# Fitting a nanobody to a monooxygenase, swap by swap

A phenylalanine sits in a helical stretch of our target, an antibiotic biosynthesis monooxygenase family protein from Gammaproteobacteria. Around its ring lie charged side chains, nonpolar patches and a glycine-rich loop, together forming the site for a nanobody binder.

The target sequence: MCILEMVTFTVKMGVTEEHLQALSQDFEKALKREVPGFIRRSLVKSIANNLWIELIWWDSMKSASLALEVVTKTREFDMYCSALLDGGGNDISYFQAISTV

The starting nanobody: QVQLVESGGGVVQAGGSLRLSCAASGSTSNIFKMAWYRQAPGNVRRLVAAIFRSGSVTNYEDSVRGRFTISRDNAENTVSLQMNSLKPEDTAIYYCNVRFVDPEINGVVQSWGQGTQVTVSS

Folding the sequences together gives this model.
Amino acid sequence: MCILEMVTFTVKMGVTEEHLQALSQDFEKALKREVPGFIRRSLVKSIANNLWIELIWWDSMKSASLALEVVTKTREFDMYCSALLDGGGNDISYFQAISTV
Amino acid sequence: QVQLVESGGGVVQAGGSLRLSCAASGSTSNIFKMAWYRQAPGNVRRLVAAIFRSGSVTNYEDSVRGRFTISRDNAENTVSLQMNSLKPEDTAIYYCNVRFVDPEINGVVQSWGQGTQVTVSS
């Protein structure tokens, strides 16, 4: 059953949405390269404030756990985190997909 | 489960230099970011500089860019901050910080040092 990873963050002043999107796309390439259980990813922004969320679907919690260990060793992760306020990434939550609408 | 020991703070004249050092011990194999923060009286703690695992990806607060240099030694799990051309505005408590992956909770955790005072007199 699919697992949803949710990571919330804010972006450093001066980082454009275009630049962040490019960093996020490079990060997705690293996920695909390094972790076989990757399904898909969405980057979303709050309508009300400057909060951003990475939503990552995994085929299992085992894959999600492996991703955390492996992807943090990539340059793409380093570059992405360097654009986030305080280096981002502290608020990671995992959810089991029960149903989709 | 990561302990941090800071050193190198002190009192220095404006224009002088100091080198801060921080050694991490404990469960250090998954540290991916090491950083220095500072807190001046009446202000919030703010990032000064950060360095990521590769050693080539760094962040600097604008006010210190070109004057401060962050470096890390992954073999010794040590982060250093070389502070040159110090100004009275650099007076603060400097805190070492690390972020690491904790596989037991499937999460990112951080640890803080106790802080070291840097005082720059005019």
């Amino acid at each position: 059953m699919c697992i949803l990873e949710m990571v919330t963050f804010t972006v450093k002043m001066g980082v454009t949405e275009e630049h962040l999107q490019a960093l996020s796309q490079d990060f997705e390439k690293a996920l695909k390269r390094e972790v076989p259980g990757f399904i898909r990813r969405s980057l979303v922004k709050s309508i009300a404030n400057n909060l951003w969320i990475e939503l990552i679907w995994w085929d299992s919690m085992k894959s999600a756990s492996l991703a955390l260990e492996v992807v943090t060793k990539t340059r793409e992760f380093d570059m992405y985190c360097s654009a986030l306020l305080d280096g981002g990434g502290n608020d990671i939550s995992y959810f089991q997909a029960i149903s989709t609408v | 489960q990561v302990q941090l020991v800071e050193s190198g703070g002190g009192v220095v004249q404006a224009g002088g230099s100091l080198r801060l050092s921080c050694a991490a011990s404990g469960s250090t194999s998954n540290i991916f970011k090491m950083a220095w923060y500072r807190q001046a009286p009446g202000n919030v703690r703010r990032l000064v500089a950060a360095i990521f695992r590769s050693g080539s990806v760094t962040n600097y607060e604008d006010s210190v860019r070109g004057r401060f240099t962050i470096s890390r030694d992954n073999a010794e799990n040590t982060v250093s901050l070389q502070m040159n051309s110090l100004k009275p505005e650099d007076t603060a408590i400097y805190y070492c910080n690390v972020r690491f992956v904790d596989p037991e909770i499937n999460g990112v955790v951080q640890s803080w040092g106790q802080g070291t005072q840097v005082t720059v007199s005019s």

Every structure and outcome here is computed, and no binding has been measured. Residues are numbered sequentially along each chain, not by an antibody scheme. In each round, a script makes one or more swaps in the reference, the best design so far, within the binding loops CDR1, CDR2 and CDR3.

## The helical face and the loop beside it

What happens when the binder takes Phe52Arg, Arg53Phe, Asn106Thr and Gly107Ala together? In CDR2, Phe52 rests against the target's Asp78, Cys81 and Ser82, and Arg53 against its Lys73. In CDR3, Asn106 touches target Met61 and Tyr94 and hydrogen-bonds to Ser65, while Gly107 grazes target Leu68.

The predicted loss is large, and the binder cannot be placed reliably. Putting a charge where a ring was packed may contribute, but the four effects cannot be separated.

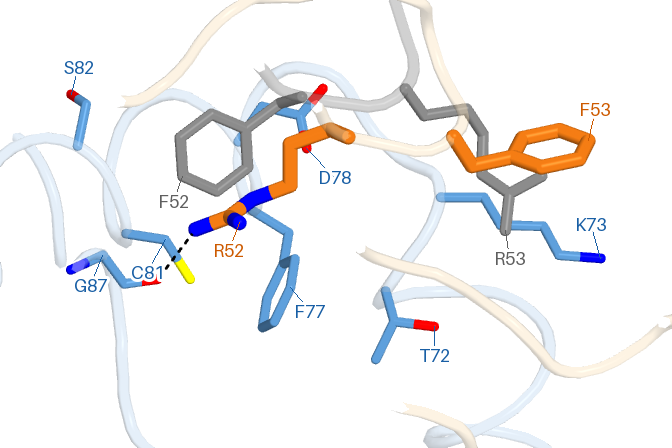
Phe52Arg and Arg53Phe near target Lys73, Asp78, Cys81 and Ser82, with old side chains gray, new ones orange and target residues blue. Here and below, any dashes link polar atoms that lie close in one sampled model; the description keeps to bonds found in a majority of the models.

How does Asn59Asp fare in CDR2? The asparagine lies against target Ser82 and hydrogen-bonds to its backbone and to target Lys12.

The swap is predicted to be tolerated, with no real gain, so the reference stands. Asp59 forms a salt bridge with Lys12 but lets go of Ser82, plausibly an even trade.

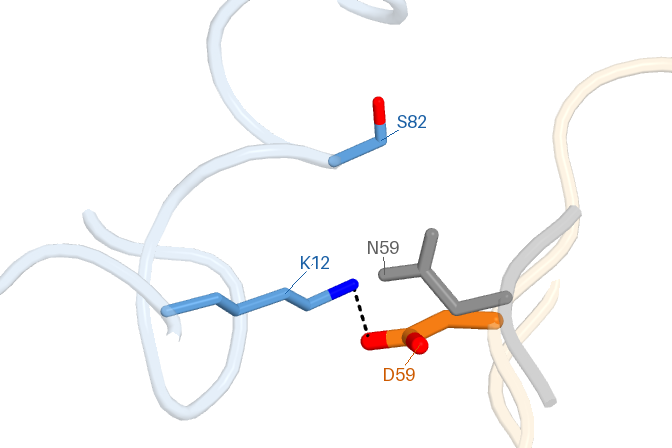
Asn59Asp beside target Lys12 and Ser82.

Does Lys33Arg, exchanging one positive residue for another, matter in CDR1? The lysine donates a hydrogen bond to the backbone of target Asp86.

Predicted binding is stronger, and this design becomes the reference. Arg33 makes the same backbone contact, while binder Ser54 loses a hydrogen bond to target Asp78. Arginine's broad tip may offer better geometry, though the contacts alone do not explain the gain.

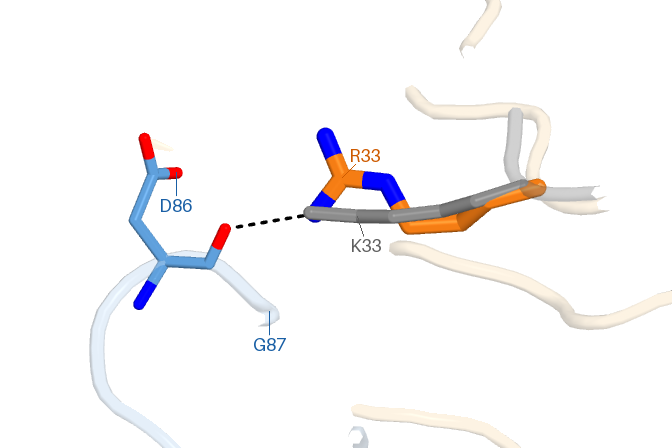
Lys33Arg beside target Asp86 and Gly87.

## Along the target's helices

What does a ring do in place of a CDR2 valine, as in Val57Phe? The valine leans on target Asp78 and Met79.

The result is a predicted loss. Phe57 reaches further, adding target Arg75 and Ser82, and binder Arg33 gains a salt bridge to target Asp86. However, binder Ser56 and Asn59 lose their hydrogen bonds to Arg75 and Ser82, suggesting that the ring displaces useful polar contacts.

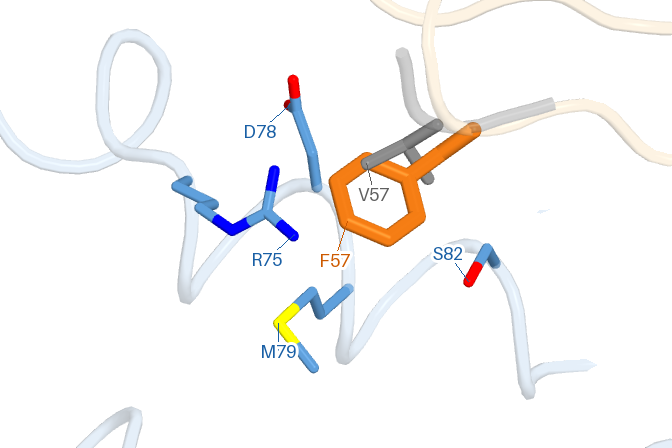
Val57Phe among target Arg75, Asp78, Met79 and Ser82.

What about adding a single carbon in CDR3, with Val101Leu? In the reference, the valine meets target Leu68, Glu69 and Thr72.

Predicted binding is weaker. Leu101 keeps Leu68 and Thr72 but loses Glu69, although binder Ser54 recovers its bond to target Asp78. The compact valine probably fits this helix surface better.

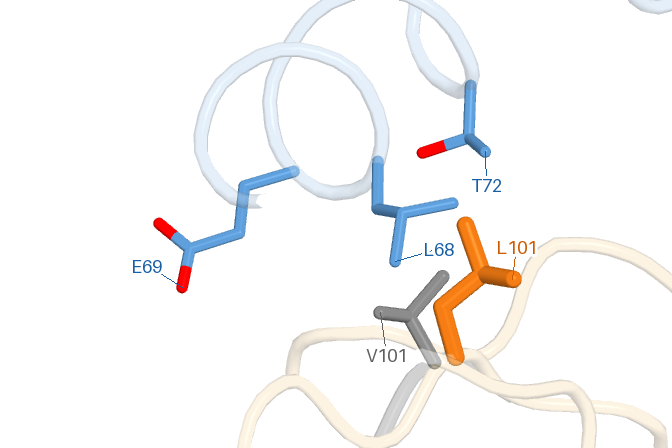
Val101Leu against target Leu68, Glu69 and Thr72.

How does the target respond to a negative charge from Asn106Asp? The binder's asparagine contacts target Met61 and Tyr94 and hydrogen-bonds to Ser65.

The prediction is essentially unchanged, and the swap is not kept. Asp106 retains Met61 and the Ser65 bond while giving up Tyr94. Its similar shape, with an oxygen to accept that bond, probably makes it a fair substitute.

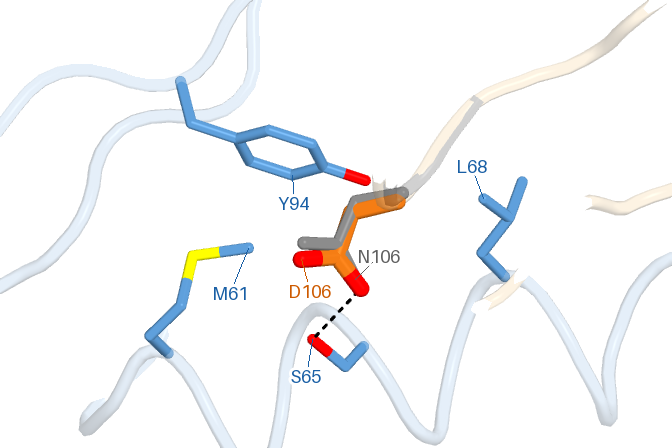
Asn106Asp near target Met61, Ser65 and Tyr94.

## CDR2 and the surface around Asp78

What follows when Phe52Val trades an aromatic side chain for a small branched one? The binder's ring covers target Asp78, Cys81 and Ser82.

This is predicted to be severely damaging. Val52 reaches only Asp78, and its binder neighbours Ser56 and Val57 lose their holds on the helix. New polar contacts appear elsewhere, but they apparently cannot replace the ring's broad packing surface.

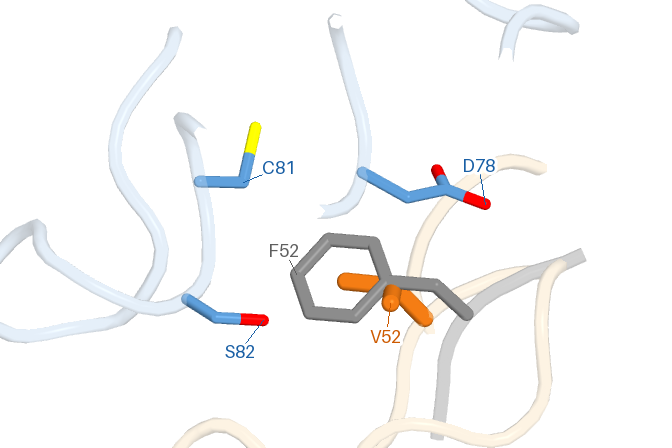
Phe52Val facing target Asp78, Cys81 and Ser82.

How does CDR2 take to a proline, through Ser56Pro? The serine hydrogen-bonds to target Arg75.

The swap is predicted to be advantageous, and Pro56 joins Arg33 in the reference. It gives up the Arg75 bond and settles against target Asp78 and Met79, taking over from binder Val57. Binder Phe52 now reaches target Gly87, Ser54 regains its Asp78 bond, and framework Leu47 replaces Tyr37 at target Asp86. Proline restricts the backbone, so it may hold the loop in a helpful shape.

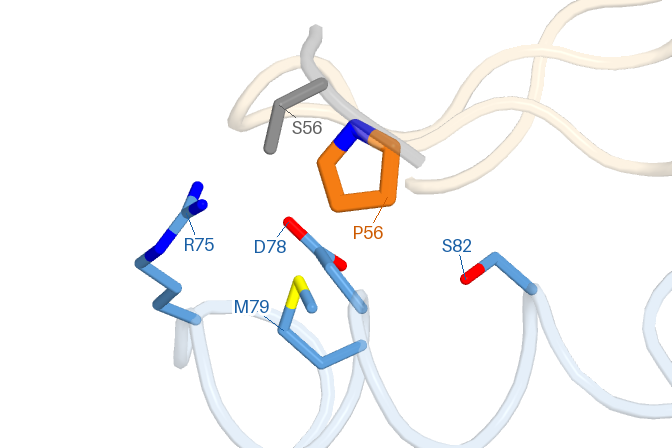
Ser56Pro near target Arg75, Asp78 and Met79, with the old binder laid onto the new pose.

With that proline in place, what does Phe52Gly do? The binder's ring now spans target Phe77, Asp78, Cys81, Ser82 and Gly87.

Predicted binding is far weaker. Gly52 only brushes Asp78, and added polar contacts elsewhere do not compensate. As with valine, the likely cost is lost packing, perhaps compounded here by a floppier loop.

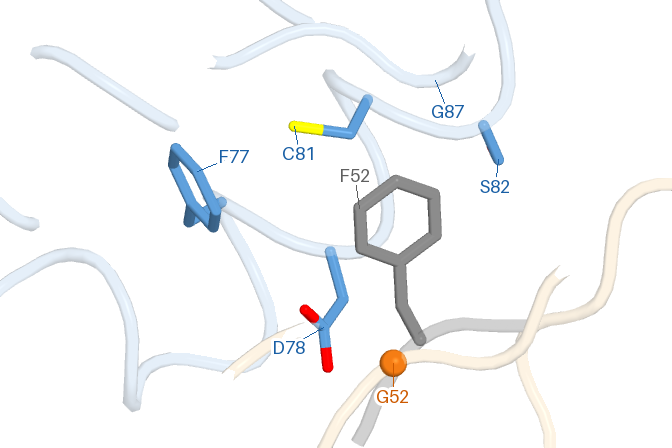
Phe52Gly opposite target Phe77, Asp78, Cys81, Ser82 and Gly87.

## CDR3, CDR1 and the glycine-rich loop

Does a longer, flexible side chain change things, as in Val108Met? The binder's valine touches target Asn90.

The swap is predicted to be neutral, so valine stays. Met108 leaves Asn90 for a nonpolar patch of target Leu68, Phe77 and Ile92. That suits methionine, but the benefit may be offset by shifts elsewhere, including binder Phe52 losing target Gly87.

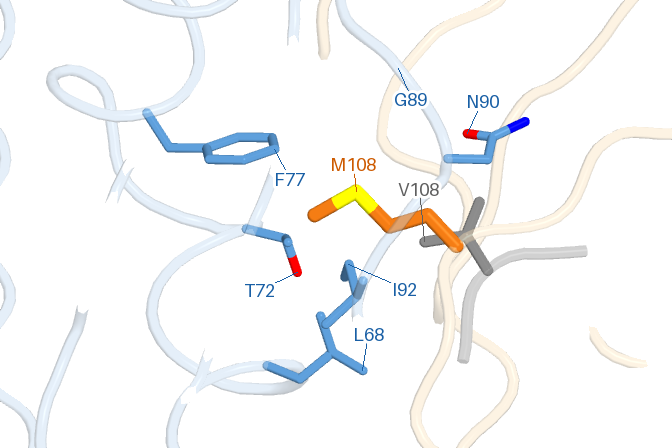
Val108Met among target Leu68, Phe77, Asn90 and Ile92.

What comes of combining Ser29Phe, Pro56Asn, Val101Leu and Asn106Asp? Ser29 in CDR1 skims target Lys73, and Pro56 sits on target Asp78 and Met79. Val101 meets target Leu68, Glu69 and Thr72, while Asn106 engages target Met61 and Ser65.

Together they bring a large predicted loss, with no dependable arrangement of the complex. Leu101 was unfavorable alone and the helpful proline is gone, so both changes are suspects, but neither can be singled out.

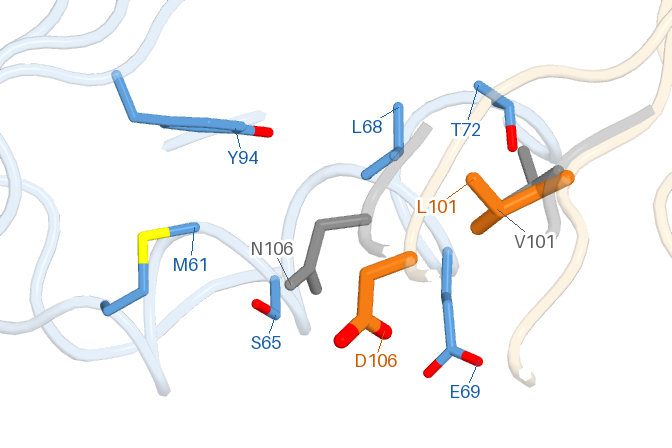
Val101Leu and Asn106Asp near target Met61, Ser65, Leu68 and Thr72, with the variant laid onto the earlier design's pose.

How does a short, uncharged residue serve in CDR1, with Arg33Thr? The arginine hydrogen-bonds to the backbone of target Asp86.

The change is predicted to be damaging. Thr33 makes no lasting contact with the target, although binder Tyr37 picks up a bond to that backbone. Threonine is probably too short for a gap that both lysine and arginine cross.

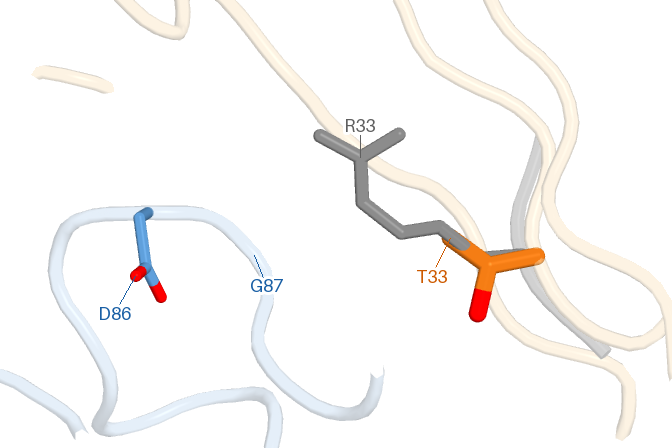
Arg33Thr near target Asp86 and Gly87.

What if Gly107Met gives a CDR3 glycine a side chain? The glycine makes only glancing contact with target Leu68.

Predicted binding weakens. Met107 finds target Tyr94, but binder Arg99 loses its hydrogen bond to target Asn90, and binder Pro56 comes away from Asp78 and Met79. Extra bulk, or the loss of glycine's flexibility, may alter how the nanobody sits.

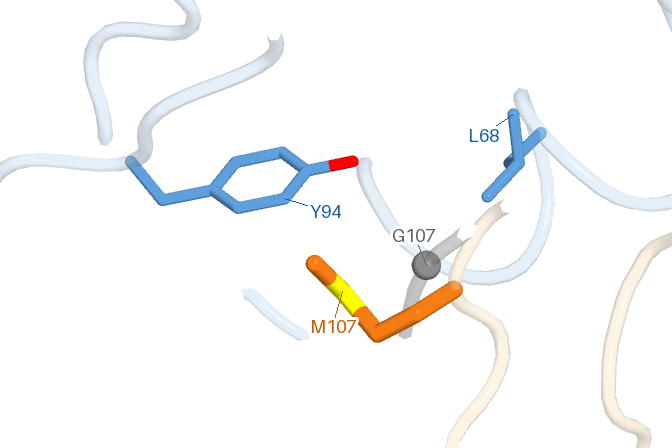
Gly107Met beside target Leu68 and Tyr94.

## CDR2 and the wider interface

What is the effect of Ser54Lys, next to an acidic target residue? The binder's serine hydrogen-bonds to target Asp78 through both backbone and side chain.

The predicted loss is steep. Lys54 keeps the backbone bond but lies against target Lys73 and Arg75. The binder shifts, bringing its Arg65 near target Lys12. Losing the hydroxyl's bond while crowding positive charges together is the likely problem.

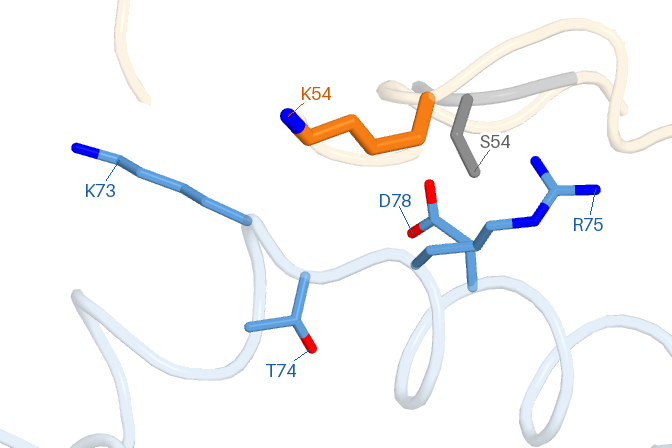
Ser54Lys among target Lys73, Arg75 and Asp78.

Does a lightly engaged CDR2 position respond to Thr58Gln? The threonine is only marginally in touch with target Lys12, Ser82, Asp86 and Gly87.

It does, with a predicted loss. Gln58 finds no stable partner, and binder Leu47, Phe52 and Pro56 lose some packing. The effect may be indirect, through loop shape, since the local contacts explain little.

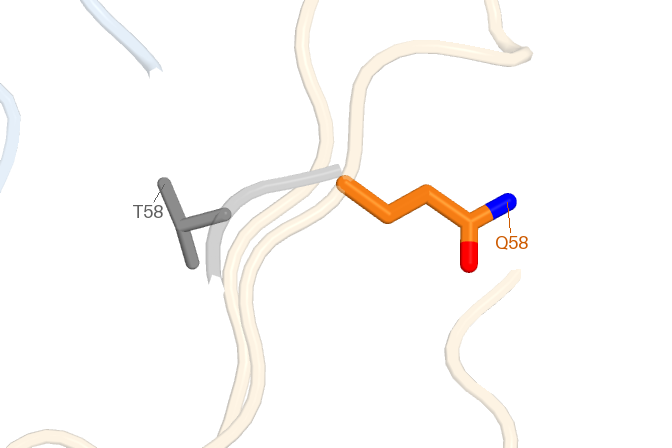
Thr58Gln, with the old binder laid onto the new pose and no target residue near enough to draw.

How do Phe52Trp, Pro56Asp, Asn106Val and Val108Met behave together? Phe52 covers target Phe77, Asp78, Cys81, Ser82 and Gly87, and Pro56 rests on target Asp78 and Met79. Asn106 engages target Met61 and Ser65, and Val108 touches target Asn90.

The combination yields a predicted gain and becomes the reference. Trp52 covers the same residues with a larger ring system, and Asp56 forms a salt bridge with target Arg75. Val106 nestles against target Met61, Ser65 and Tyr94, while Met108 adds target Leu68, Phe77 and Ile92. Target Asp86 gains a salt bridge from binder Arg33 and a hydrogen bond from binder Tyr37, though binder Arg99 loses its bond to Asn90. Broader packing and matched charges probably help, but no single swap can take the credit, and Met108 alone was neutral.

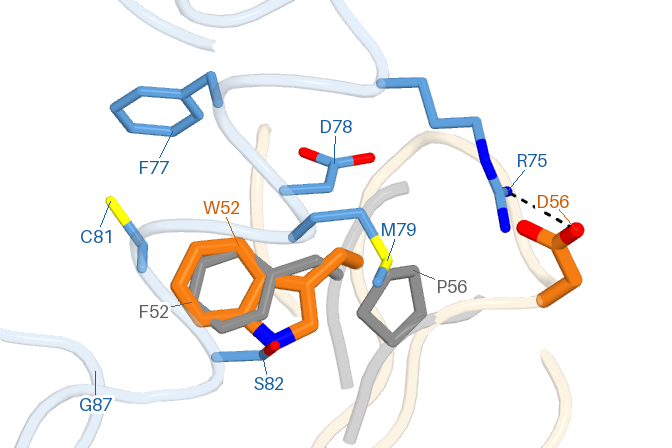
Phe52Trp and Pro56Asp against target Arg75, Phe77, Asp78, Cys81 and Ser82.

## The interface as a whole

The best design carries Lys33Arg, Phe52Trp, Ser56Asp, Asn106Val and Val108Met. Its predicted binding is far stronger than that of the starting nanobody, and its interface is modelled with confidence.

Its sequence: QVQLVESGGGVVQAGGSLRLSCAASGSTSNIFRMAWYRQAPGNVRRLVAAIWRSGDVTNYEDSVRGRFTISRDNAENTVSLQMNSLKPEDTAIYYCNVRFVDPEIVGMVQSWGQGTQVTVSS

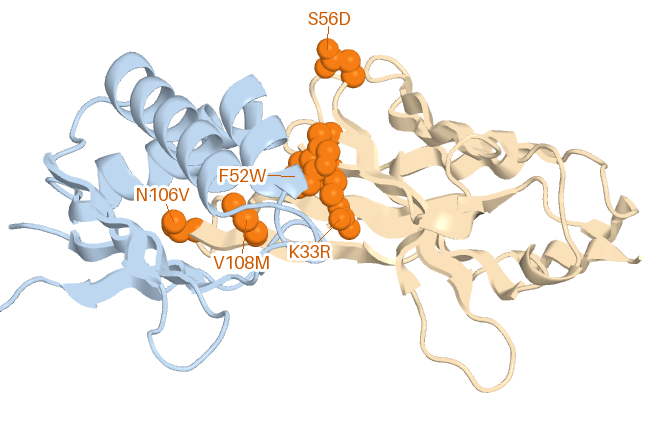
The whole final complex, with the target pale blue, the binder pale orange and side chains that differ from the start as orange spheres.

The predictions favor a large aromatic residue at binder position 52, covering the target from Phe77 to Gly87. Nearby, they favor serine at 54 to bond with target Asp78, valine at 57 and threonine at 58. Position 56 has two options: proline for packing or, in the combination tested, aspartate facing target Arg75.

At binder position 33, they favor a long, positive side chain, preferably arginine, joining binder Tyr37 and Arg99 around target Asp86. CDR3 does best with compact valine at 101 and glycine at 107. Positions 106 and 108 are more permissive, and the best design fills both with nonpolar side chains.

The predictions argue against shrinking binder residues 52 or 33, placing a positive side chain at 54 beside target Lys73 and Arg75, and adding bulk at 57, 58, 101 or 107, where a larger residue can cost contacts that the binder already has.